Researcher: The site on this C4-type zinc ribbon domain-containing protein mixes charged helical surfaces with exposed hydrophobic side chains and loop backbone. A binder has to cover the greasy parts without leaving buried polar groups unpartnered.

The target sequence is: MDPILEILIALGDIDAMIRDAESPEYKELGLTEDEDPIEKLKKLREECASKLPPNILKRYEKLKKKYGRGIAPVVGGICTNCFIHLPTSLVTRPDKNKKLETCPNCGIYVYWTK

The starting nanobody is: ELQLVESGGGLVQAGGSLTVSCAASGFTFRIDNMGWSRQAPGKERELVAAISYDGIARYADTVKGRFTISRDNAKNTLYLQMNSLKPEDTAMYYCAAHTIVFIFGRTPPELYWGQGTQVTVSG

Backbone model:
Amino acid sequence: MDPILEILIALGDIDAMIRDAESPEYKELGLTEDEDPIEKLKKLREECASKLPPNILKRYEKLKKKYGRGIAPVVGGICTNCFIHLPTSLVTRPDKNKKLETCPNCGIYVYWTK
Amino acid sequence: ELQLVESGGGLVQAGGSLTVSCAASGFTFRIDNMGWSRQAPGKERELVAAISYDGIARYADTVKGRFTISRDNAKNTLYLQMNSLKPEDTAMYYCAAHTIVFIFGRTPPELYWGQGTQVTVSG
Repeated sequence: MDPILEILIALGDIDAMIRDAESPEYKELGLTEDEDPIEKLKKLREECASKLPPNILKRYEKLKKKYGRGIAPVVGGICTNCFIHLPTSLVTRPDKNKKLETCPNCGIYVYWTK
Repeated sequence: ELQLVESGGGLVQAGGSLTVSCAASGFTFRIDNMGWSRQAPGKERELVAAISYDGIARYADTVKGRFTISRDNAKNTLYLQMNSLKPEDTAMYYCAAHTIVFIFGRTPPELYWGQGTQVTVSG
């Protein structure tokens, strides 16, 4: 897997975990009872983001502001940000996840699952 | 297993309004991105609208200003309010949902589709 893509996936996961820990629905379930886990996640987020080239981080942040996330998995050939089926030429490539890619429809960073 | 069931489709006159909804049921802690796609006879499935967990919405150009997507995270229900309907809006409307769970370790990303609800615009 491309090293920059690995960092972007981790950043996306950290951002999702912070959002979950801060949500009223998850606070109501008692799954985020300690503010220390949230502050640890925020510190991990800063460390993770610092490993990205500045232009990639800027694009990630812009996508996150626009869509609520900066990176999305492709599942069964479908972009999970915009729910369109990607072109067969992309879905069938043997070099998936070996370079940084974006969805041709919505422009979000993508990674392939399967 | 997450199940998606659409409802609210039907026959409506051009210029009319209709709301379709999608109820999600089954075990999940969080449903991430949700959306509506549609497929008319003889055409490919196309995006109509998508909405993030935080409520950030986006729309296909063909429906902007006429359609509104919303979600109720407490009820795990997705809505599409369709106004100023046109005959070209006639299609089967499908609900989609994406999940990743982190509480017990990261799960593989999963994508779920409903069976669809028919919207027919006459006139």

How do they meet?

Modeller: Every structure and outcome here is computed rather than measured. Numbering runs sequentially along each chain, not by an antibody scheme. The binder's CDR1 and CDR2 face target Arg19, Tyr67 and Arg69, while CDR3 reaches from target Asp13 and Tyr26 across to Pro73 and Ile78. Side chains from all three loops gather around target Phe83.

Researcher: Would D54G help or hurt the interaction with the target?

Modeller: It is predicted to hurt. Asp54 in CDR2 rests against target Arg19 and forms a salt bridge with it, whereas glycine makes no lasting contact. Removing the side chain probably costs both packing and charge pairing, and may loosen the loop.

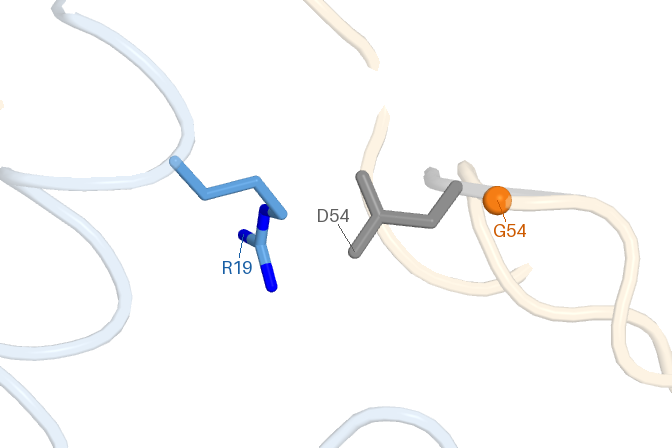
D54G beside target Arg19, with the old side chain in gray, the new residue in orange and the target in blue. In every panel, a dashed line is a polar contact in that particular model; the text follows the consensus of the predictions, so the two can differ.

Researcher: What's the likely effect of I56M/R58M/F102N?

Modeller: Likely a loss in binding. In CDR2, Met56 gives up isoleucine's contact with target Tyr67, though Met58 still meets that ring and adds target Asn81 and Cys82. In CDR3, Phe102 covers target Asp13, Ala16 and Met17, while the smaller, polar asparagine only grazes the surface. Uncovering that helix is a plausible cause, but no substitution is tested alone.

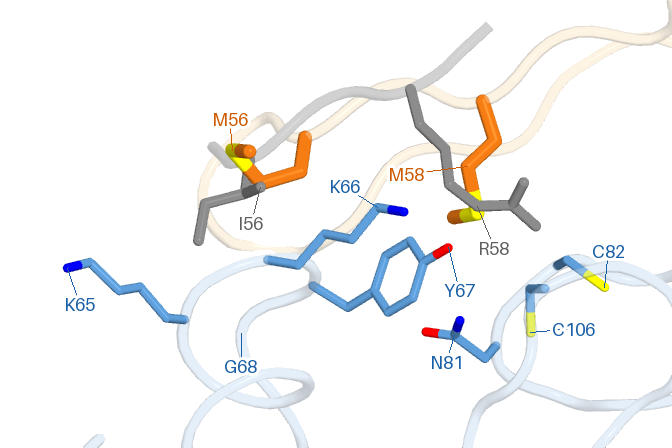
I56M and R58M near target Lys66, Tyr67, Asn81 and Cys82.

Researcher: Does I103Q lose or gain affinity relative to the running best?

Modeller: It loses a great deal of predicted affinity. Ile103 in CDR3 sits against target Tyr26 and Leu31, a hydrophobic patch that probably suits a polar amide poorly. The glutamine design cannot be placed reliably, so its contacts are unknown.

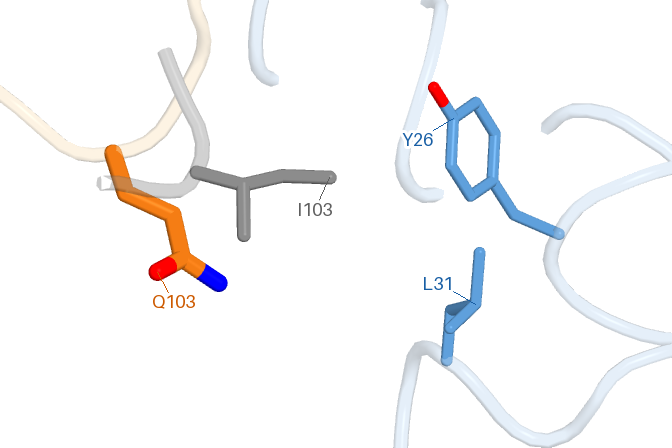
I103Q with target Tyr26 and Leu31.

Researcher: True or false: D32Q/N33Y/R58N would outperform the running best.

Modeller: False, it is expected to underperform. In CDR1, neutral Gln32 loses aspartate's salt bridges to target Arg19 and Arg69. Tyr33 trades asparagine's hydrogen bonds to the backbone of target Thr80 and Asn81 for bonds to Arg19 and the Gly68 backbone. Asn58 stays against target Tyr67 and bonds to the Lys66 backbone. Binder Asp54 also loses its salt bridge, so poorer pairing of the target's arginines may outweigh the new bonds.

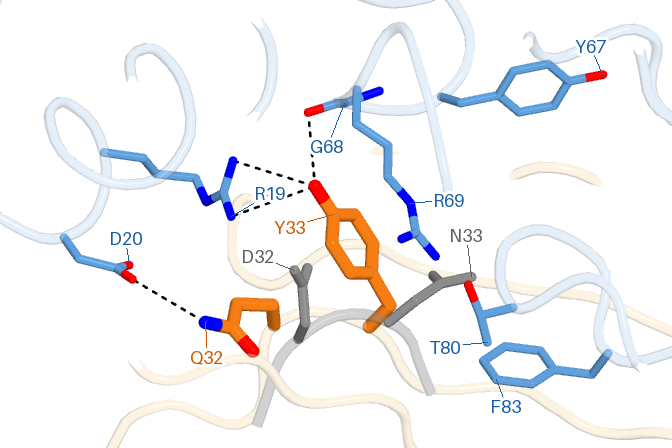
D32Q and N33Y among target Arg19, Gly68, Arg69, Thr80 and Phe83.

Researcher: True or false: Y53R/R58N/P109D makes the nanobody a weaker binder.

Modeller: False, it is predicted to bind more strongly, and it becomes the running best. Arg53 in CDR2 lies against target Arg19 as tyrosine does, but drops the hydrogen bond to target Glu25. Asn58 again adds a bond to the target's Lys66 backbone. In CDR3, Asp109 keeps proline's contact with target Pro73 but not Thr113. The new backbone bond may contribute, though it also appears in the previous, losing design. Binder Asp54 loses its salt bridge here too, so that pairing seems dispensable.

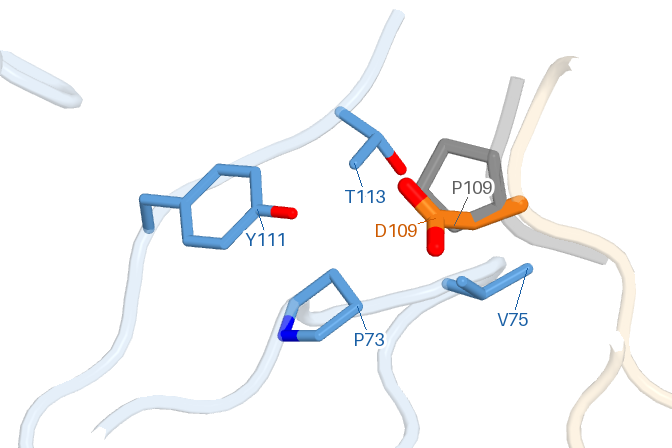
P109D near target Pro73, Val75, Tyr111 and Thr113.

Researcher: Would D109Y help or hurt?

Modeller: Hurt, and badly, according to the prediction. Binder Asp109 touches target Pro73, and with tyrosine there no dependable binding arrangement emerges. Proline and aspartate both fit, which suggests that the aromatic ring is too bulky.

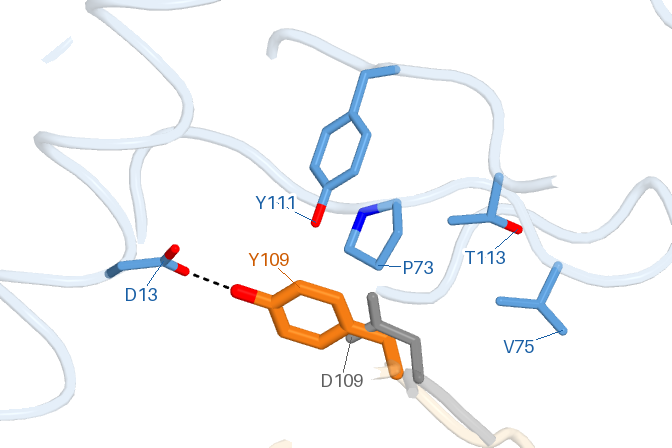
D109Y with target Asp13, Pro73, Tyr111 and Thr113.

Researcher: What's the likely effect of N33R/F102L/L111H?

Modeller: Likely a large loss in binding. Arg33 exchanges asparagine's backbone bond at target Thr80 for one at Tyr67, but brings positive charge close to target Arg69. Leu102 holds target Ala16 and Met17 without reaching Asp13. In CDR3, His111 keeps leucine's contacts with target Val75 and Ile78 but loses Phe83. Repulsion and thinner packing could both matter.

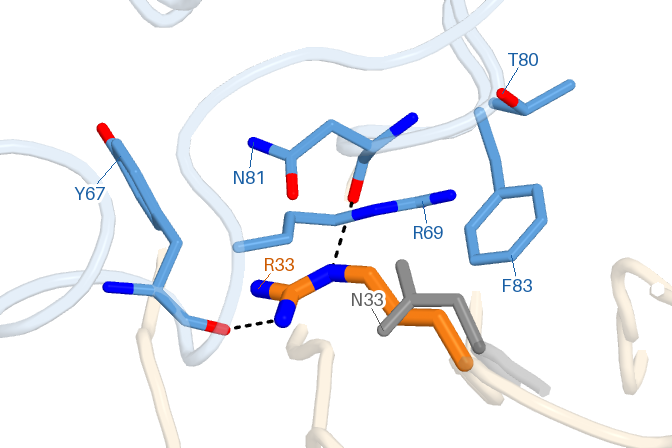
N33R among target Tyr67, Arg69, Asn81 and Phe83.

Researcher: Does G35W gain or lose affinity against the running best?

Modeller: Its computed affinity falls steeply. Gly35, at the end of CDR1, just brushes target Phe83, and the tryptophan design has no trustworthy placement. Glycine probably leaves room for the target's ring, room that an indole would fill.

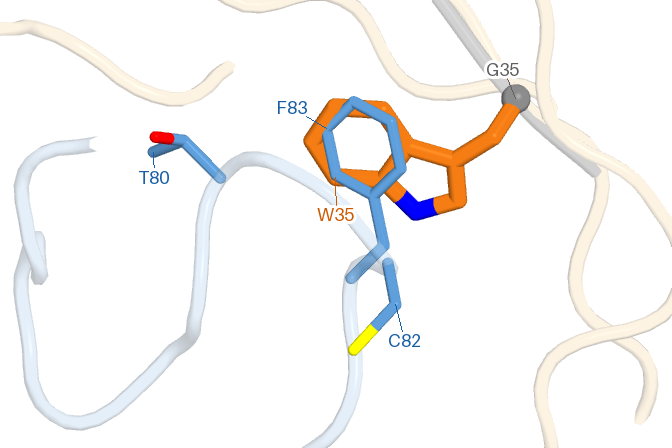
G35W laid onto the earlier design's pose, with target Thr80, Cys82 and Phe83.

Researcher: True or false: L111P would bind the target better than the running best.

Modeller: False, it is predicted to do far worse. Binder Leu111 contacts target Val75, Ile78 and Phe83, and proline swaps Val75 for Thr80. Its neighbours pick up contacts, but binder His98 loses its hydrogen bond to target Arg69 and its contact with Pro73, and binder Phe102 leaves target Asp13. Proline's constrained backbone may be reshaping CDR3.

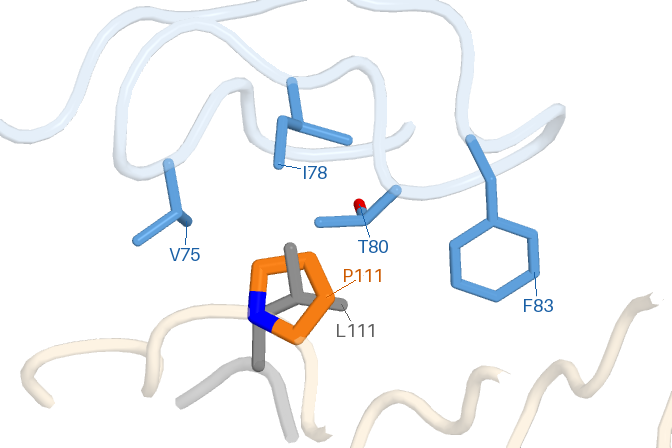
L111P with target Val75, Ile78, Thr80 and Phe83.

Researcher: True or false: I100R weakens binding.

Modeller: False, modelled binding strengthens, and Arg100 is carried forward. Ile100 in CDR3 has no stable target contact, and arginine lands near target Arg19 and Arg69, where like charges would ordinarily repel. The contacts don't explain this gain.

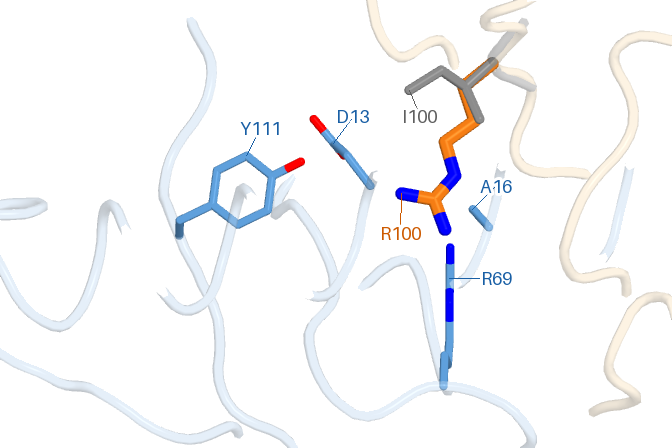
I100R with target Asp13, Ala16, Arg69 and Tyr111.

Researcher: Would D32L help or hurt the interaction?

Modeller: It is expected to hurt severely. Binder Asp32 bridges target Arg19 and Arg69, while leucine finds no steady partner. Nearby, binder Phe29 lets go of target Tyr26, and binder Asn33 loses its bond to the target's Asn81 backbone. Salt bridges gained by binder Arg30 and Asp54 don't compensate, which suggests that the carboxylate at position 32 anchors CDR1.

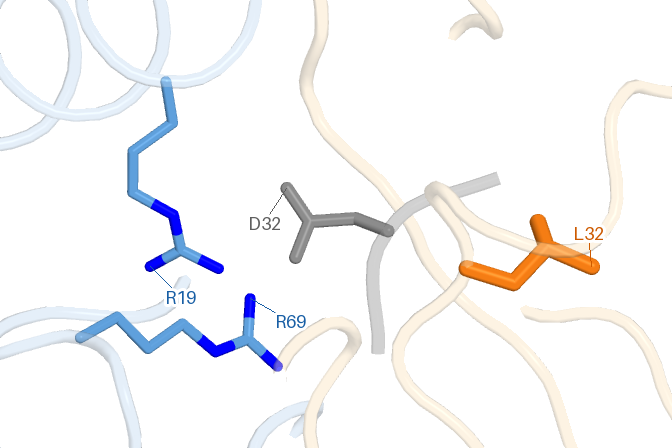
D32L beside target Arg19 and Arg69.

Researcher: What's the likely effect of R53I/F102Y/D109E?

Modeller: Likely a steep drop in binding. Ile53 keeps contact with target Arg19 and removes a like charge, and Glu109 stays on target Pro73 while adding a hydrogen bond to target Tyr111. However, Tyr102 loses phenylalanine's contact with target Asp13, and binder Phe29 again leaves target Tyr26. The added hydroxyl may fit poorly against the helix, but the blame cannot be assigned to one substitution.

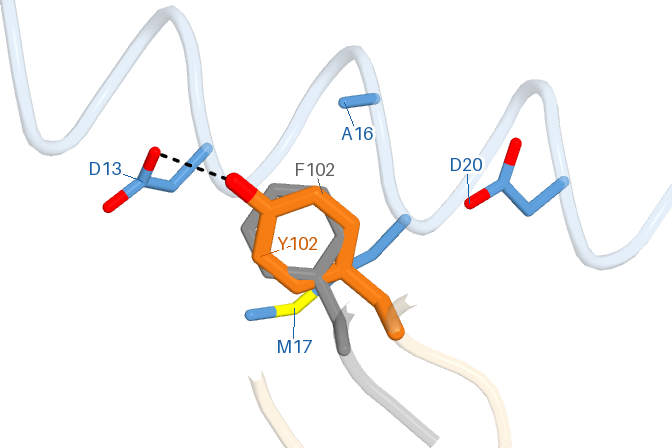
F102Y with target Asp13, Ala16, Met17 and Asp20.

Researcher: Does F29W lose or gain affinity?

Modeller: Neither, as predicted affinity stays about the same, so Phe29 remains. At this CDR1 position, tryptophan keeps the backbone hydrogen bond to target Tyr26 and the contact with Leu31, but loses packing against target Tyr26 and Leu29. The exact fit of this ring seems to matter little.

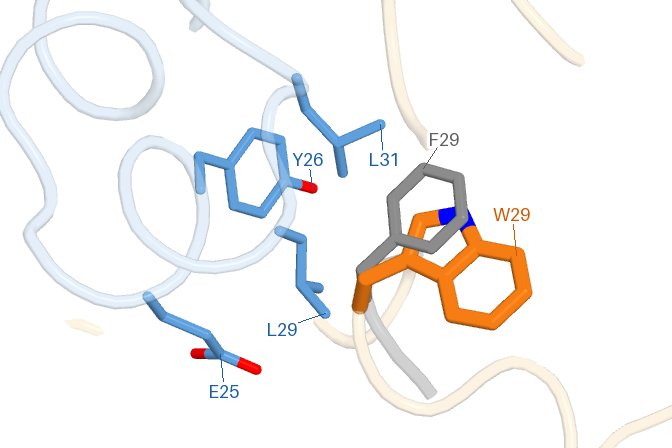
F29W near target Glu25, Tyr26, Leu29 and Leu31.

Researcher: True or false: N33K/L111V would outperform the running best.

Modeller: True, it is predicted to outperform it, and both substitutions are kept. Like asparagine, Lys33 touches target Arg69 and Phe83 and hydrogen-bonds to Asn81, but its backbone partner switches from target Asn81 to Tyr67. Val111 preserves leucine's contacts with target Val75, Ile78 and Phe83, and binder Trp113 now reaches Phe83 too. The smaller valine may let that cluster settle, and lysine may fit more easily than arginine or tyrosine, but their contributions cannot be separated.

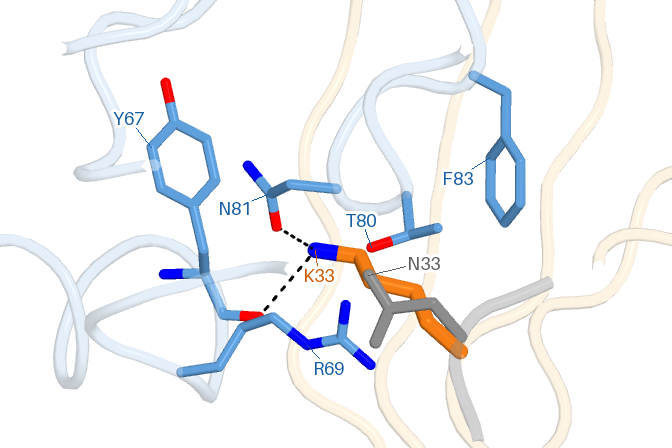
N33K among target Tyr67, Arg69, Asn81 and Phe83.

Researcher: True or false: D32E/R100E makes it a weaker binder.

Modeller: True, it is predicted to be much weaker. Glu32 keeps the salt bridge to target Arg19 but loses the one to Arg69, and Glu100, replacing the arginine near that pair, engages neither. Binder Lys33, Arg53 and Asn73 also lose contacts with target Arg69, Arg19 and Glu25, respectively. Geometry appears to count for more here than simply offering opposite charge.

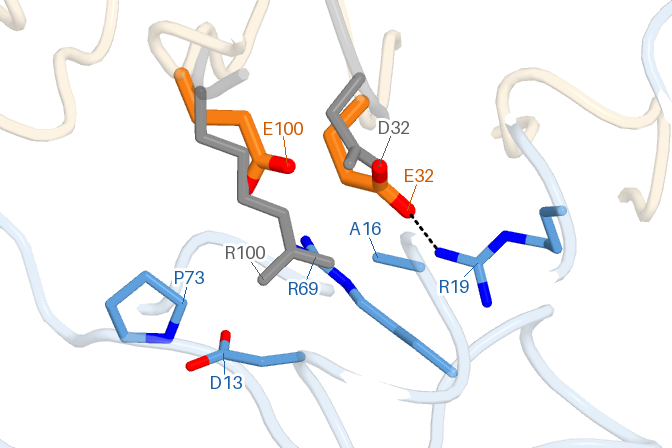
D32E and R100E with target Asp13, Ala16, Arg19, Arg69 and Pro73.

Researcher: Would I56M/R100E help or hurt?

Modeller: Hurt, by a large predicted margin. Met56 touches target Tyr67 and Gly68 just as isoleucine does, while Glu100 again finds no partner, and binder Lys33, Arg53 and Asn73 suffer the same losses. That repetition points to R100E, although it is never tested alone.

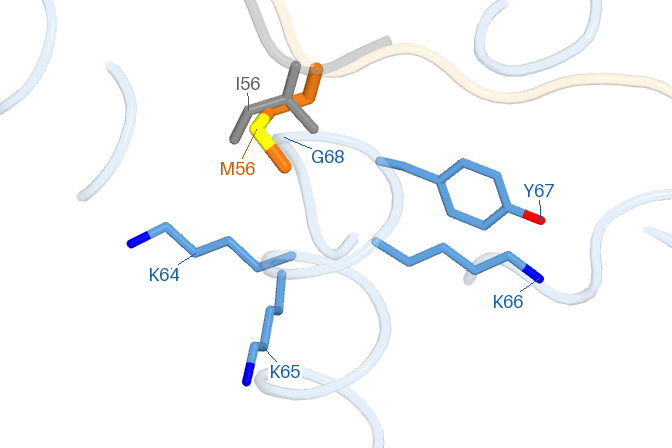
I56M near target Lys66, Tyr67 and Gly68.

Researcher: Which design is best overall?

Modeller: The one carrying N33K/Y53R/R58N/I100R/P109D/L111V. It is predicted to bind far better than the start, with a confidently modelled interface.

Its sequence is: ELQLVESGGGLVQAGGSLTVSCAASGFTFRIDKMGWSRQAPGKERELVAAISRDGIANYADTVKGRFTISRDNAKNTLYLQMNSLKPEDTAMYYCAAHTRVFIFGRTPDEVYWGQGTQVTVSG

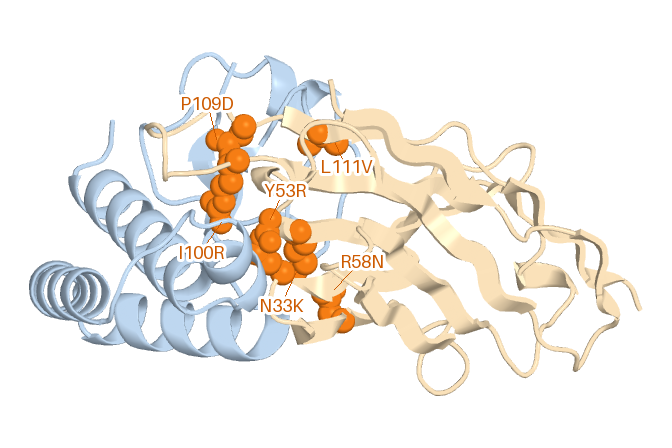
The whole final complex, with the target in pale blue, the binder in pale orange and the side chains that differ from the start as orange spheres.

Researcher: What does this target want from a binder?

Modeller: The predictions favor a well-placed acid flanked by hydrophobic packing. Binder Asp32 pairs with target Arg19 and Arg69, and binder Asp54 does better against Arg19 than glycine. Binder Ile103 covers target Tyr26 and Leu31. Binder Phe102 covers the helix around target Ala16, though it is only ever replaced alongside other residues. Around target Ile78 and Phe83, the favored binder offers valine or leucine at 111, supported by His98 and Trp113, with Gly35 leaving room.

Elsewhere on the binder, Lys33, Arg53, Asn58 and a compact Asp109 are favored as parts of combinations, while Arg100 helps on its own for unclear reasons. Position 29 accepts either phenylalanine or tryptophan. The predictions argue against bulky rings at 35 or 109, a polar amide at 103, proline at 111, removing the acid at 32, and probably glutamate at 100, however inviting the target's nearby arginines look.